Designing a minibinder against a plant GH18 domain

The target is a GH18 domain-containing protein from Pentapetalae, a large group of flowering plants, and the sequence shown may be just one domain of it. The binding site lies near the start of this sequence, where a strand runs beside a short helix and neighbouring loops.

Target sequence: MLRGKKVYLTAAPQCPLPDAWIGDALTTGLFDYVWVQFYNNPPCQYNPSNAVSFEDAWKQWTSAIPADKIFLGLPAAPQAAGSGFVPASELTSTVLPTIKGSSKYGGVMLWSKYYDDLDHYSASIKSHV

The starting binder, 78 residues long: MEVRWRFRGRIFLLFIEDDGSVYVYQVDPSDPSENRLTLVARVEDVGGDYLVNVERVNVAKDSVEEVLLRIPEAVANL

Structure prediction before any mutation:
């Protein structure tokens, strides 16, 4: 009743599991949202030549981490990360259909507004997330 | 502004910046001078609610859950 503001517990780990800095915290079940960075990490980021590694990593996150929602974190433009950019058409036609079926799927998180302003990435994917 | 807590031999600091930004630090437990800080969490005000984004928790494994419960409580009391 007299709670005031709501406080949500969130984290933004890189996609390899276990996470070196907050792995023990992530397994507590206390997190509301986890924004997993599926970029700058070839073993778990999306690769059109071998999508299985990404699909396995997403399954690991959604099965092993007892957070309320898991988000797919991506670069908004090729310049936003050293690797792991997914063109918007490929995200919507190929990647999202394989992950949206999970009850833990929370959406897509883009790094960052600056880069999104360069190519309008969020606008091109909005109806498919 | 700075608020300190002690929890199971560890020291945590909550800083409130002039622009309202809030950061949670832990004093590096390996540093006997108590001068090194490790960022634990960033706090964002989103539409009147707070998002506590946890970056690192350096406590014993059996203490992690209790620390995670205490940080949101401290933030809610600001």
């Amino acid at each position: 009743m007299l709670r005031g503001k709501k406080v949500y517990l969130t984290a933004a780990p890189q996609c390899p599991l276990p996470d070196a800095w907050i792995g023990d915290a992530l397994t507590t079940g206390l997190f509301d949202y986890v924004w997993v960075q599926f970029y700058n990490n070839p073993p778990c980021q999306y690769n059109p030549s071998n999508a299985v590694s990404f699909e396995d990593a997403w399954k690991q996150w959604t099965s092993a981490i007892p957070a309320d929602k898991i988000f797919l974190g991506l670069p908004a433009a090729p310049q936003a990360a050293g690797s792991g950019f997914v063109p918007a058409s490929e995200l919507t036609s190929t990647v999202l259909p394989t992950i949206k079926g999970s009850s833990k799927y929370g959406g897509v998180m883009l790094w960052s507004k600056y880069y999104d302003d360069l190519d309008h990435y969020s606008a091109s994917i909005k109806s498919h997330v | 502004m700075e608020v300190r807590w002690r929890f199971r031999g560890r020291i945590f600091l909550l800083f409130i910046e002039d622009d309202g930004s809030v950061y949670v630090y832990q004093v590096d437990p390996s540093d006997p001078s108590e001068n090194r800080l490790t960022l634990v969490a960033r706090v964002e005000d989103v539409g009147g609610d707070y998002l506590v984004n946890v970056e690192r928790v350096n406590v014993a494994k059996d203490s992690v859950e209790e620390v995670l419960l205490r940080i949101p409580e401290a933030v809610a009391n600001l």

All structures and binding effects here are computed predictions, and none should be taken as an experimental result.

The site comprises the target's strand from Val7 to Ala11, its helix bearing Asp24, Ala25 and Thr28, and loop residues including Lys5, Lys6, Trp21, Leu30 and Phe31. The binder's fifth strand, Asp49 to Val54, pairs with the target strand through backbone hydrogen bonds. The binder's helix lies alongside, facing the target's Val7, Leu9, helix and Leu30 loop. Each candidate is made from, and compared with, the best design so far, called the reference. Mutations are always in the binder.

Problem. What does V52Y/V64M do to the starting design?

Solution. The pair is predicted to be deleterious. In the binder's pairing strand, Tyr52 keeps valine's contact with target Leu9 and reaches Val7, but an additional backbone hydrogen bond to Thr10 disappears. In the helix, Met64 adds target Thr28 to its contacts with Asp24 and Ala25. Meanwhile binder Tyr50 loses Val7, and binder Val54 and Leu68 lose Leu9. The aromatic ring may crowd its neighbours, although either mutation could be responsible. The starting design remains the reference.

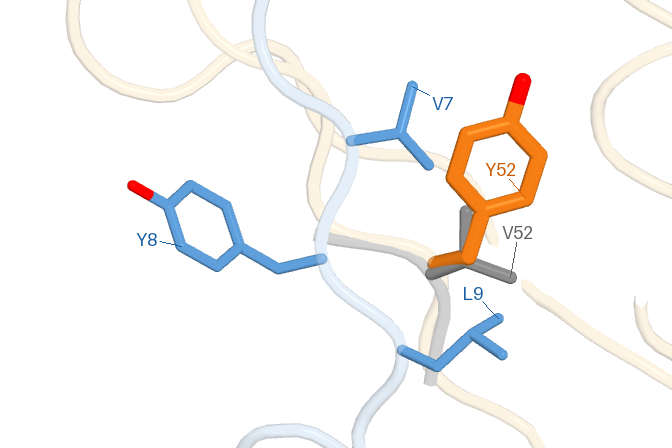
V52Y beside target Val7, Tyr8 and Leu9, with the old side chain in gray, the new one in orange and target residues in blue. These views use one predicted model apiece and draw its polar contacts as dashes; the text goes by what most predictions agree on, which may be fewer bonds.

Problem. How does P72K, in the binder's helix, affect the complex?

Solution. It is predicted to stabilize the complex. Pro72 touches only target Val7, whereas lysine reaches both Val7 and Leu9, even as binder Val54 and Leu68 lose contact with Leu9. Proline lacks the amide hydrogen that a helix uses for backbone bonding, and lysine has a long hydrocarbon stem. A more regular helix and a longer reach are therefore both plausible explanations. This candidate becomes the reference.

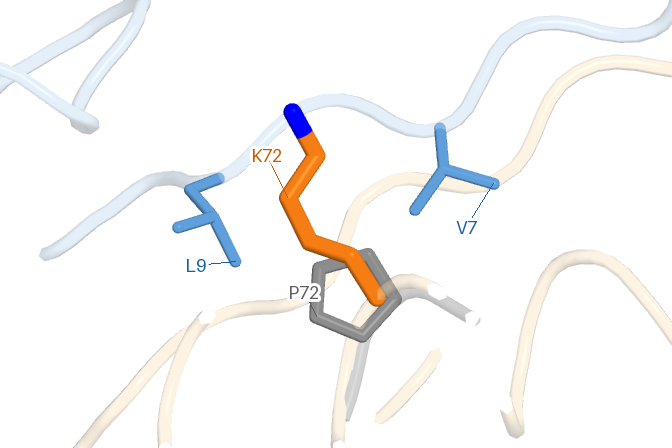
P72K with target Val7 and Leu9.

Problem. What follows from V57L/V59L, in the loop between the binder's strand and helix?

Solution. The predicted effect is neutral. Val57 only grazes target Trp21 and Ile22, while Leu57 forms a backbone hydrogen bond with Trp21. Position 59 goes from no steady contact to brushing Asp24. Other contacts appear too, including binder Leu68 with target Leu9, yet these gains bring no clear advantage and the reference stands.

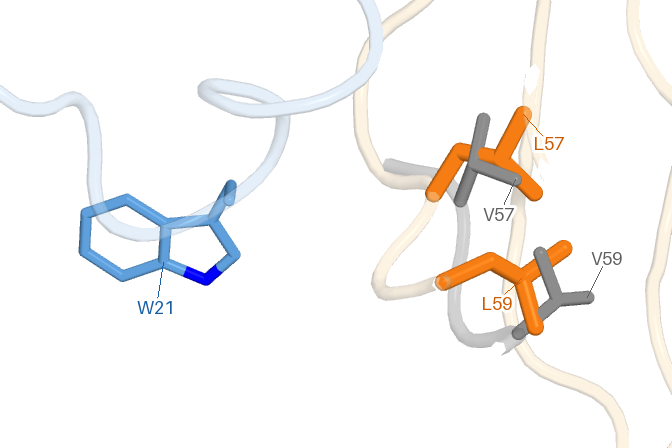
V57L/V59L near target Trp21.

Problem. And what of V57L alone?

Solution. This too is predicted to be neutral, and it is not kept. Like valine, leucine merely skims target Trp21 and Ile22. The backbone bond of the previous candidate is absent, so leucine here is not enough to produce it.

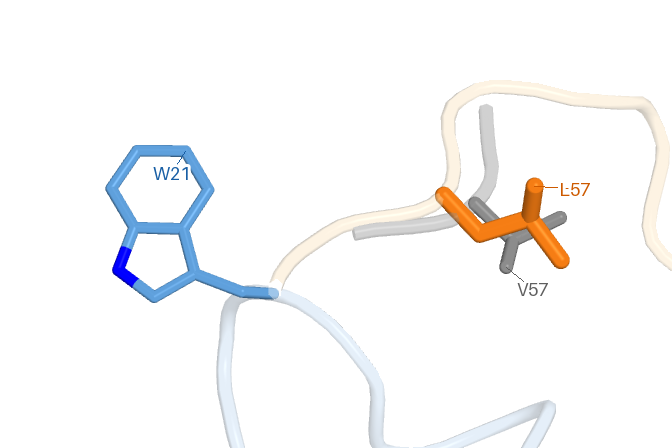
V57L near target Trp21.

Problem. How does the helix respond to V64I/E65D?

Solution. The complex is predicted to be about as stable as before. The larger Ile64 retains target Asp24 and Ala25 and adds Thr28. The shorter Asp65 touches Thr28 in place of glutamate's partner, Leu30. This part of the interface seems to accommodate small changes in length, and the reference is unchanged.

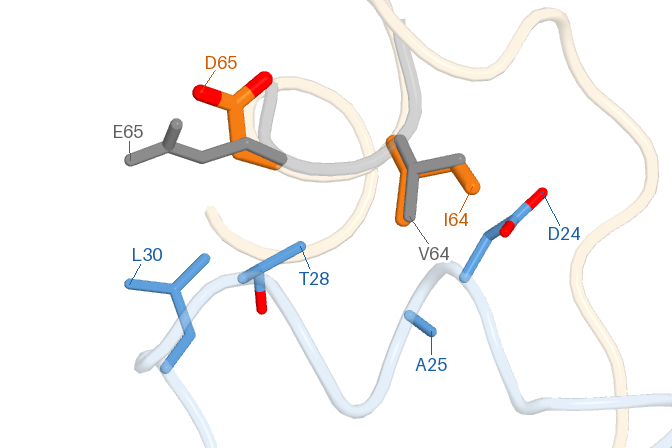
V64I/E65D with target Asp24, Ala25, Thr28 and Leu30.

Problem. What happens with V54S/A76M, one mutation in the strand and one in the helix?

Solution. Together they are predicted to destabilize the complex greatly, and they are dropped. Ser54 preserves valine's backbone pairing with target Thr10 and its contact with Phe31. Met76 rests against Val7, which alanine scarcely reaches, and makes a backbone hydrogen bond to Lys5. However, the binder shifts on the target and its Lys72 loses Leu9. Serine is small, polar and less suited to a strand than valine, which may matter beside Phe31, but this pair alone cannot settle the cause.

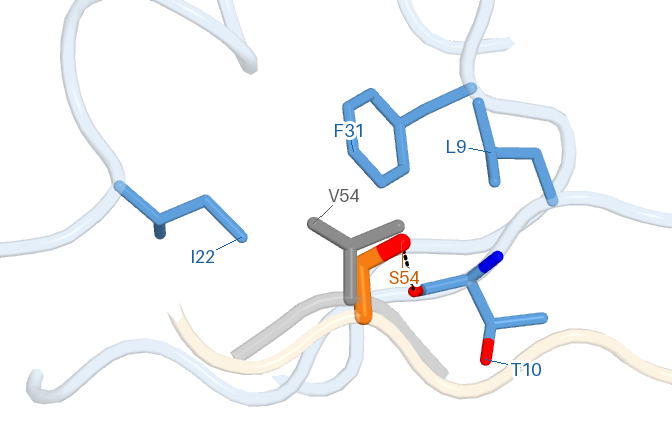
V54S with target Leu9, Thr10, Ile22 and Phe31.

Problem. What is the effect of D49N/L68S?

Solution. A deleterious effect is predicted, so the reference stays. At the start of the binder's pairing strand, Asn49 reproduces aspartate's hydrogen bond to the backbone of target Lys6 and its contacts with Lys6 and Tyr8. In the helix, Leu68 nestles among target Ala25, Thr28, Leu30 and Phe31, whereas serine only brushes Leu9, Ala25 and Leu30. An underfilled hydrophobic patch is the likelier explanation, though the charge lost at 49 could contribute.

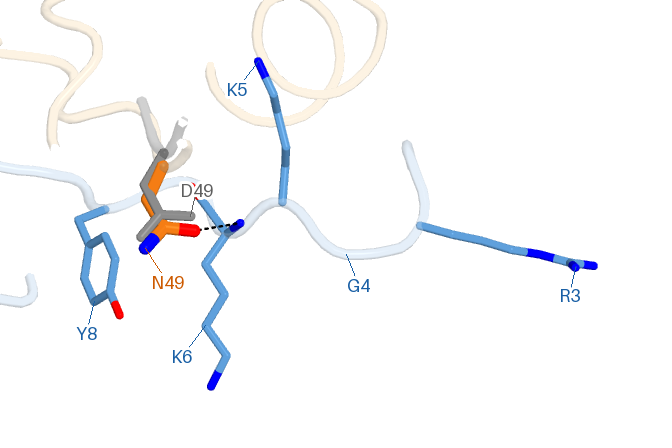
D49N with target Arg3, Gly4, Lys5, Lys6 and Tyr8.

Problem. What does V52S/V75P do?

Solution. It is predicted to be strongly deleterious and is not carried forward. In the reference, Val52 bonds through its backbone to target Tyr8 and Thr10 and leans on Leu9, while Val75 in the helix covers Val7. The candidate cannot be placed reliably on the target, so its new contacts are unknown. Serine removes hydrophobic surface and proline tends to disrupt helices, and either could account for the result.

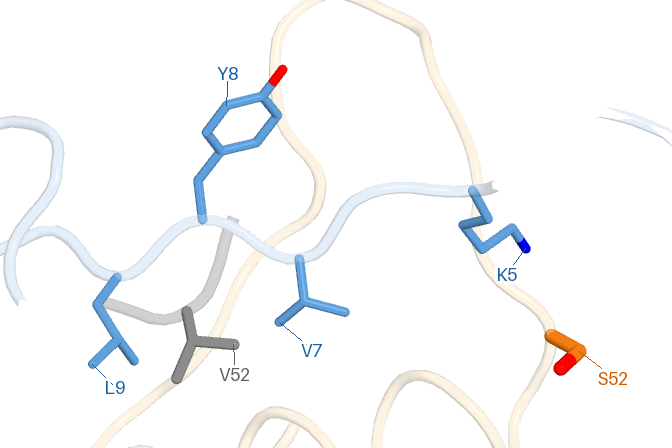
V52S, laid onto the reference pose, with target Lys5, Val7, Tyr8 and Leu9.

Problem. What comes of introducing tyrosines through G47Y/E65Y?

Solution. Predicted stability hardly changes. Loop position 47 has no lasting target contact as either glycine or tyrosine. Tyr65 keeps glutamate's contact with target Leu30 and adds Thr28, so a ring appears to fit here without offering a clear gain. Neither mutation is retained.

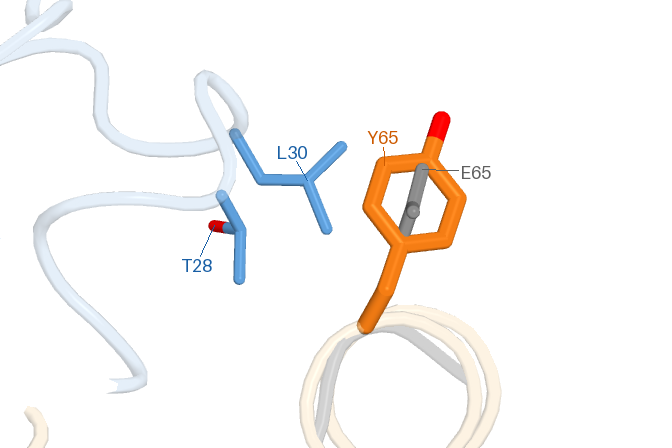
E65Y with target Thr28 and Leu30.

Problem. How does K61R, early in the binder's helix, fare?

Solution. The mutation is predicted to be neutral. Lysine already lies against target Asp24, and arginine keeps that contact while forming a salt bridge. Such a bridge may earn little because both charges must give up favourable interactions with water. The reference keeps Lys61.

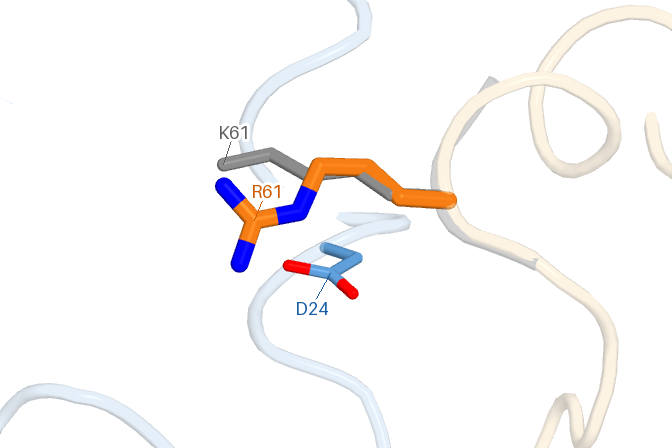
K61R with target Asp24.

Problem. What does A76M do by itself?

Solution. It is predicted neither to stabilize nor to destabilize the complex appreciably, and it is not adopted. Methionine turns alanine's glancing touch on target Val7 into a fuller contact. Since that is tolerated, the large predicted loss with V54S/A76M points to Ser54, alone or in combination with Met76.

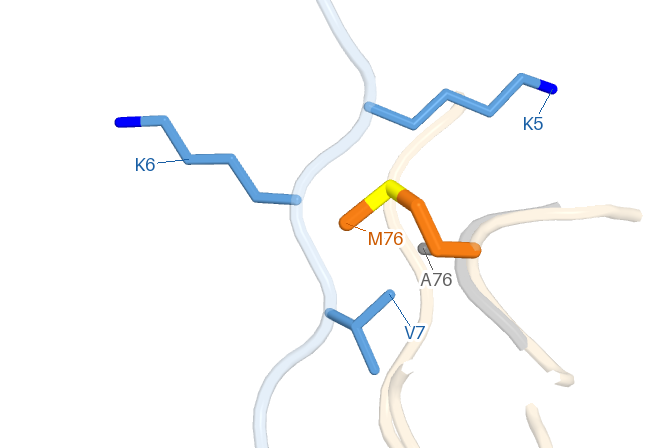
A76M with target Lys5, Lys6 and Val7.

Problem. What is the outcome of Y50F/E55D?

Solution. The pair is predicted to be neutral, leaving the reference in place. Phe50 lacks tyrosine's hydroxyl and loses the hydrogen bond to target Lys5. It still lies against Lys5 and Val7 and pairs its backbone with Lys6 and Tyr8, suggesting that the hydroxyl is dispensable. In the loop, Asp55 grazes Trp21 and Ile22 just as glutamate does.

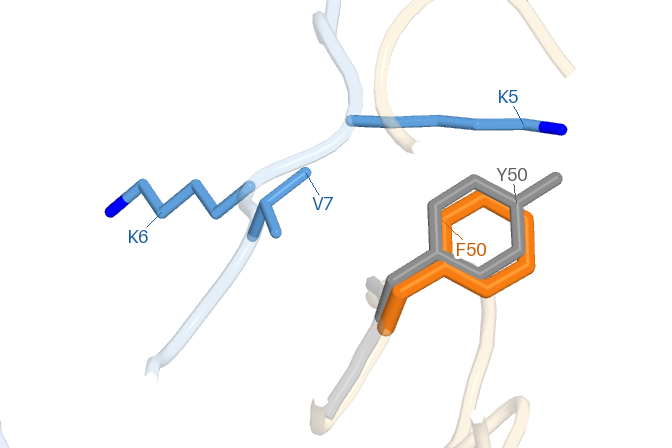
Y50F with target Lys5, Lys6 and Val7.

Problem. How does E65K/K72L compare with the reference?

Solution. Its predicted stability is much the same, and it is not kept. Lys65 reverses the charge, retains target Leu30 and adds Thr28. Leu72 gives up Val7 but keeps Leu9, which binder Val54 now touches again. Position 72 thus appears not to need a positive charge. Both lysine and leucine suit a helix and reach Leu9, which may be what distinguishes them from proline.

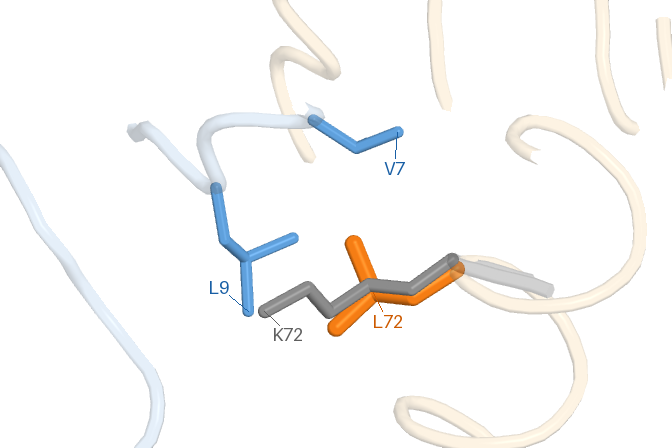
K72L with target Val7 and Leu9.

Problem. What results from G48Y/L68S?

Solution. Severe destabilization of the complex is predicted, and the reference holds. Gly48, in the loop before the strand, just reaches target Lys5, and tyrosine only skims Lys5 and Lys6. Ser68 loses leucine's contacts with Ala25, Thr28, Leu30 and Phe31, leaving a faint touch on Leu9. The binder shifts, and despite new contacts elsewhere, its Val64, Leu69 and Lys72 lose target Asp24, Leu30 and Leu9 respectively. Both L68S candidates fare poorly, suggesting that leucine anchors the helix, though replacing the flexible glycine may add to the damage here.

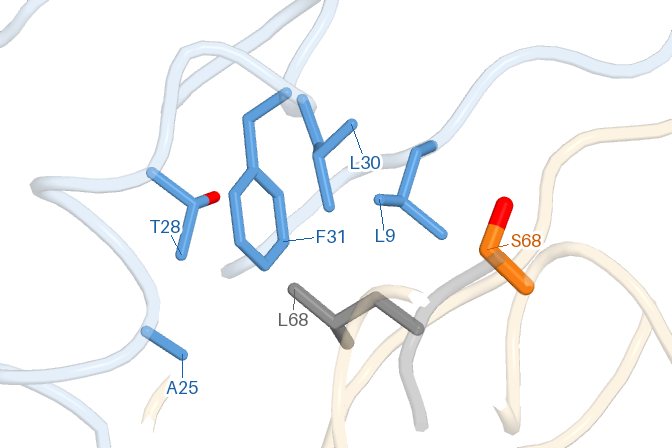
L68S with target Leu9, Ala25, Thr28, Leu30 and Phe31.

Problem. What does the helix make of E65L/V75E?

Solution. The combination is predicted to be highly deleterious and is discarded. Glu65 and Val75 contact target Leu30 and Val7 respectively in the reference, but no trustworthy binding arrangement emerges for the candidate. Position 65 has accepted aspartate, tyrosine and lysine, so suspicion falls on placing a charged glutamate at 75, opposite the nonpolar Val7. That remains an inference, since neither mutation is tested alone.

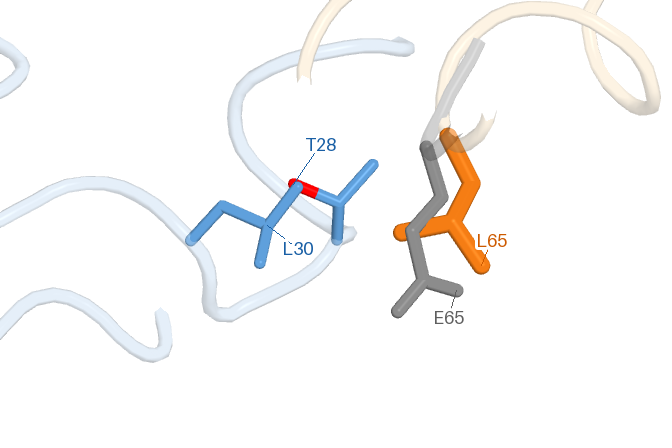
E65L with target Thr28 and Leu30.

Problem. What happens with V22I/V57L?

Solution. This pair is predicted to be beneficial and becomes the reference. Position 22, in the binder's third strand, has no steady target contact before or after. Leu57 keeps valine's light touches on target Trp21 and Ile22 and also brushes Ala25. These contacts do not explain the gain. Because V57L alone is neutral, the binder's Ile22 seems to matter, by itself or with Leu57, perhaps through packing within the binder.

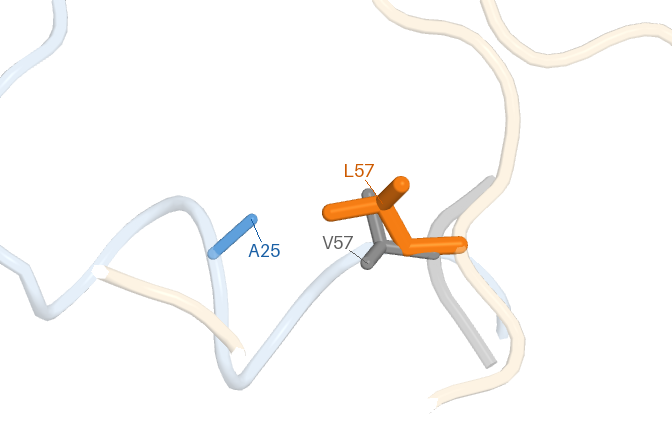
V57L with target Ala25.

The best design overall carries V22I/V57L/P72K. It is predicted to form a far more stable complex than the starting design, with a confidently modelled interface.

Final sequence: MEVRWRFRGRIFLLFIEDDGSIYVYQVDPSDPSENRLTLVARVEDVGGDYLVNVERLNVAKDSVEEVLLRIKEAVANL

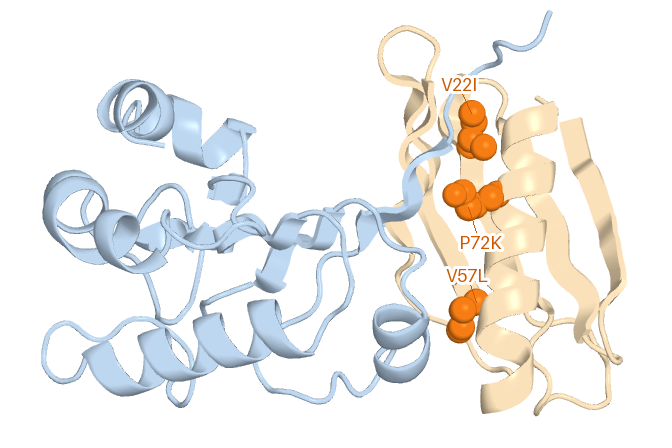
The whole final complex, with the target in pale blue, the binder in pale orange and side chains that differ from the start as orange spheres.

What, then, does this target want? The predictions favor a binder strand, positions 49 to 54, whose backbone pairs with target Lys6, Tyr8 and Thr10. Along it they favor an aromatic ring at 50 and compact, hydrophobic valines at 52 and 54, facing target Leu9 and Phe31. In the helix they favor leucine at 68 against target Ala25, Thr28, Leu30 and Phe31, a helix-friendly side chain at 72 long enough to reach Leu9, and valine at 75 over Val7. Binder Ile22 and Leu57 are favored together, while extra contacts from 61, 65 or 76 bring no clear predicted gain.

The predictions argue against proline at 72. They also caution against serine at 52, 54 or 68, tyrosine at 52, and proline or glutamate at 75, although each of those appears only alongside another mutation.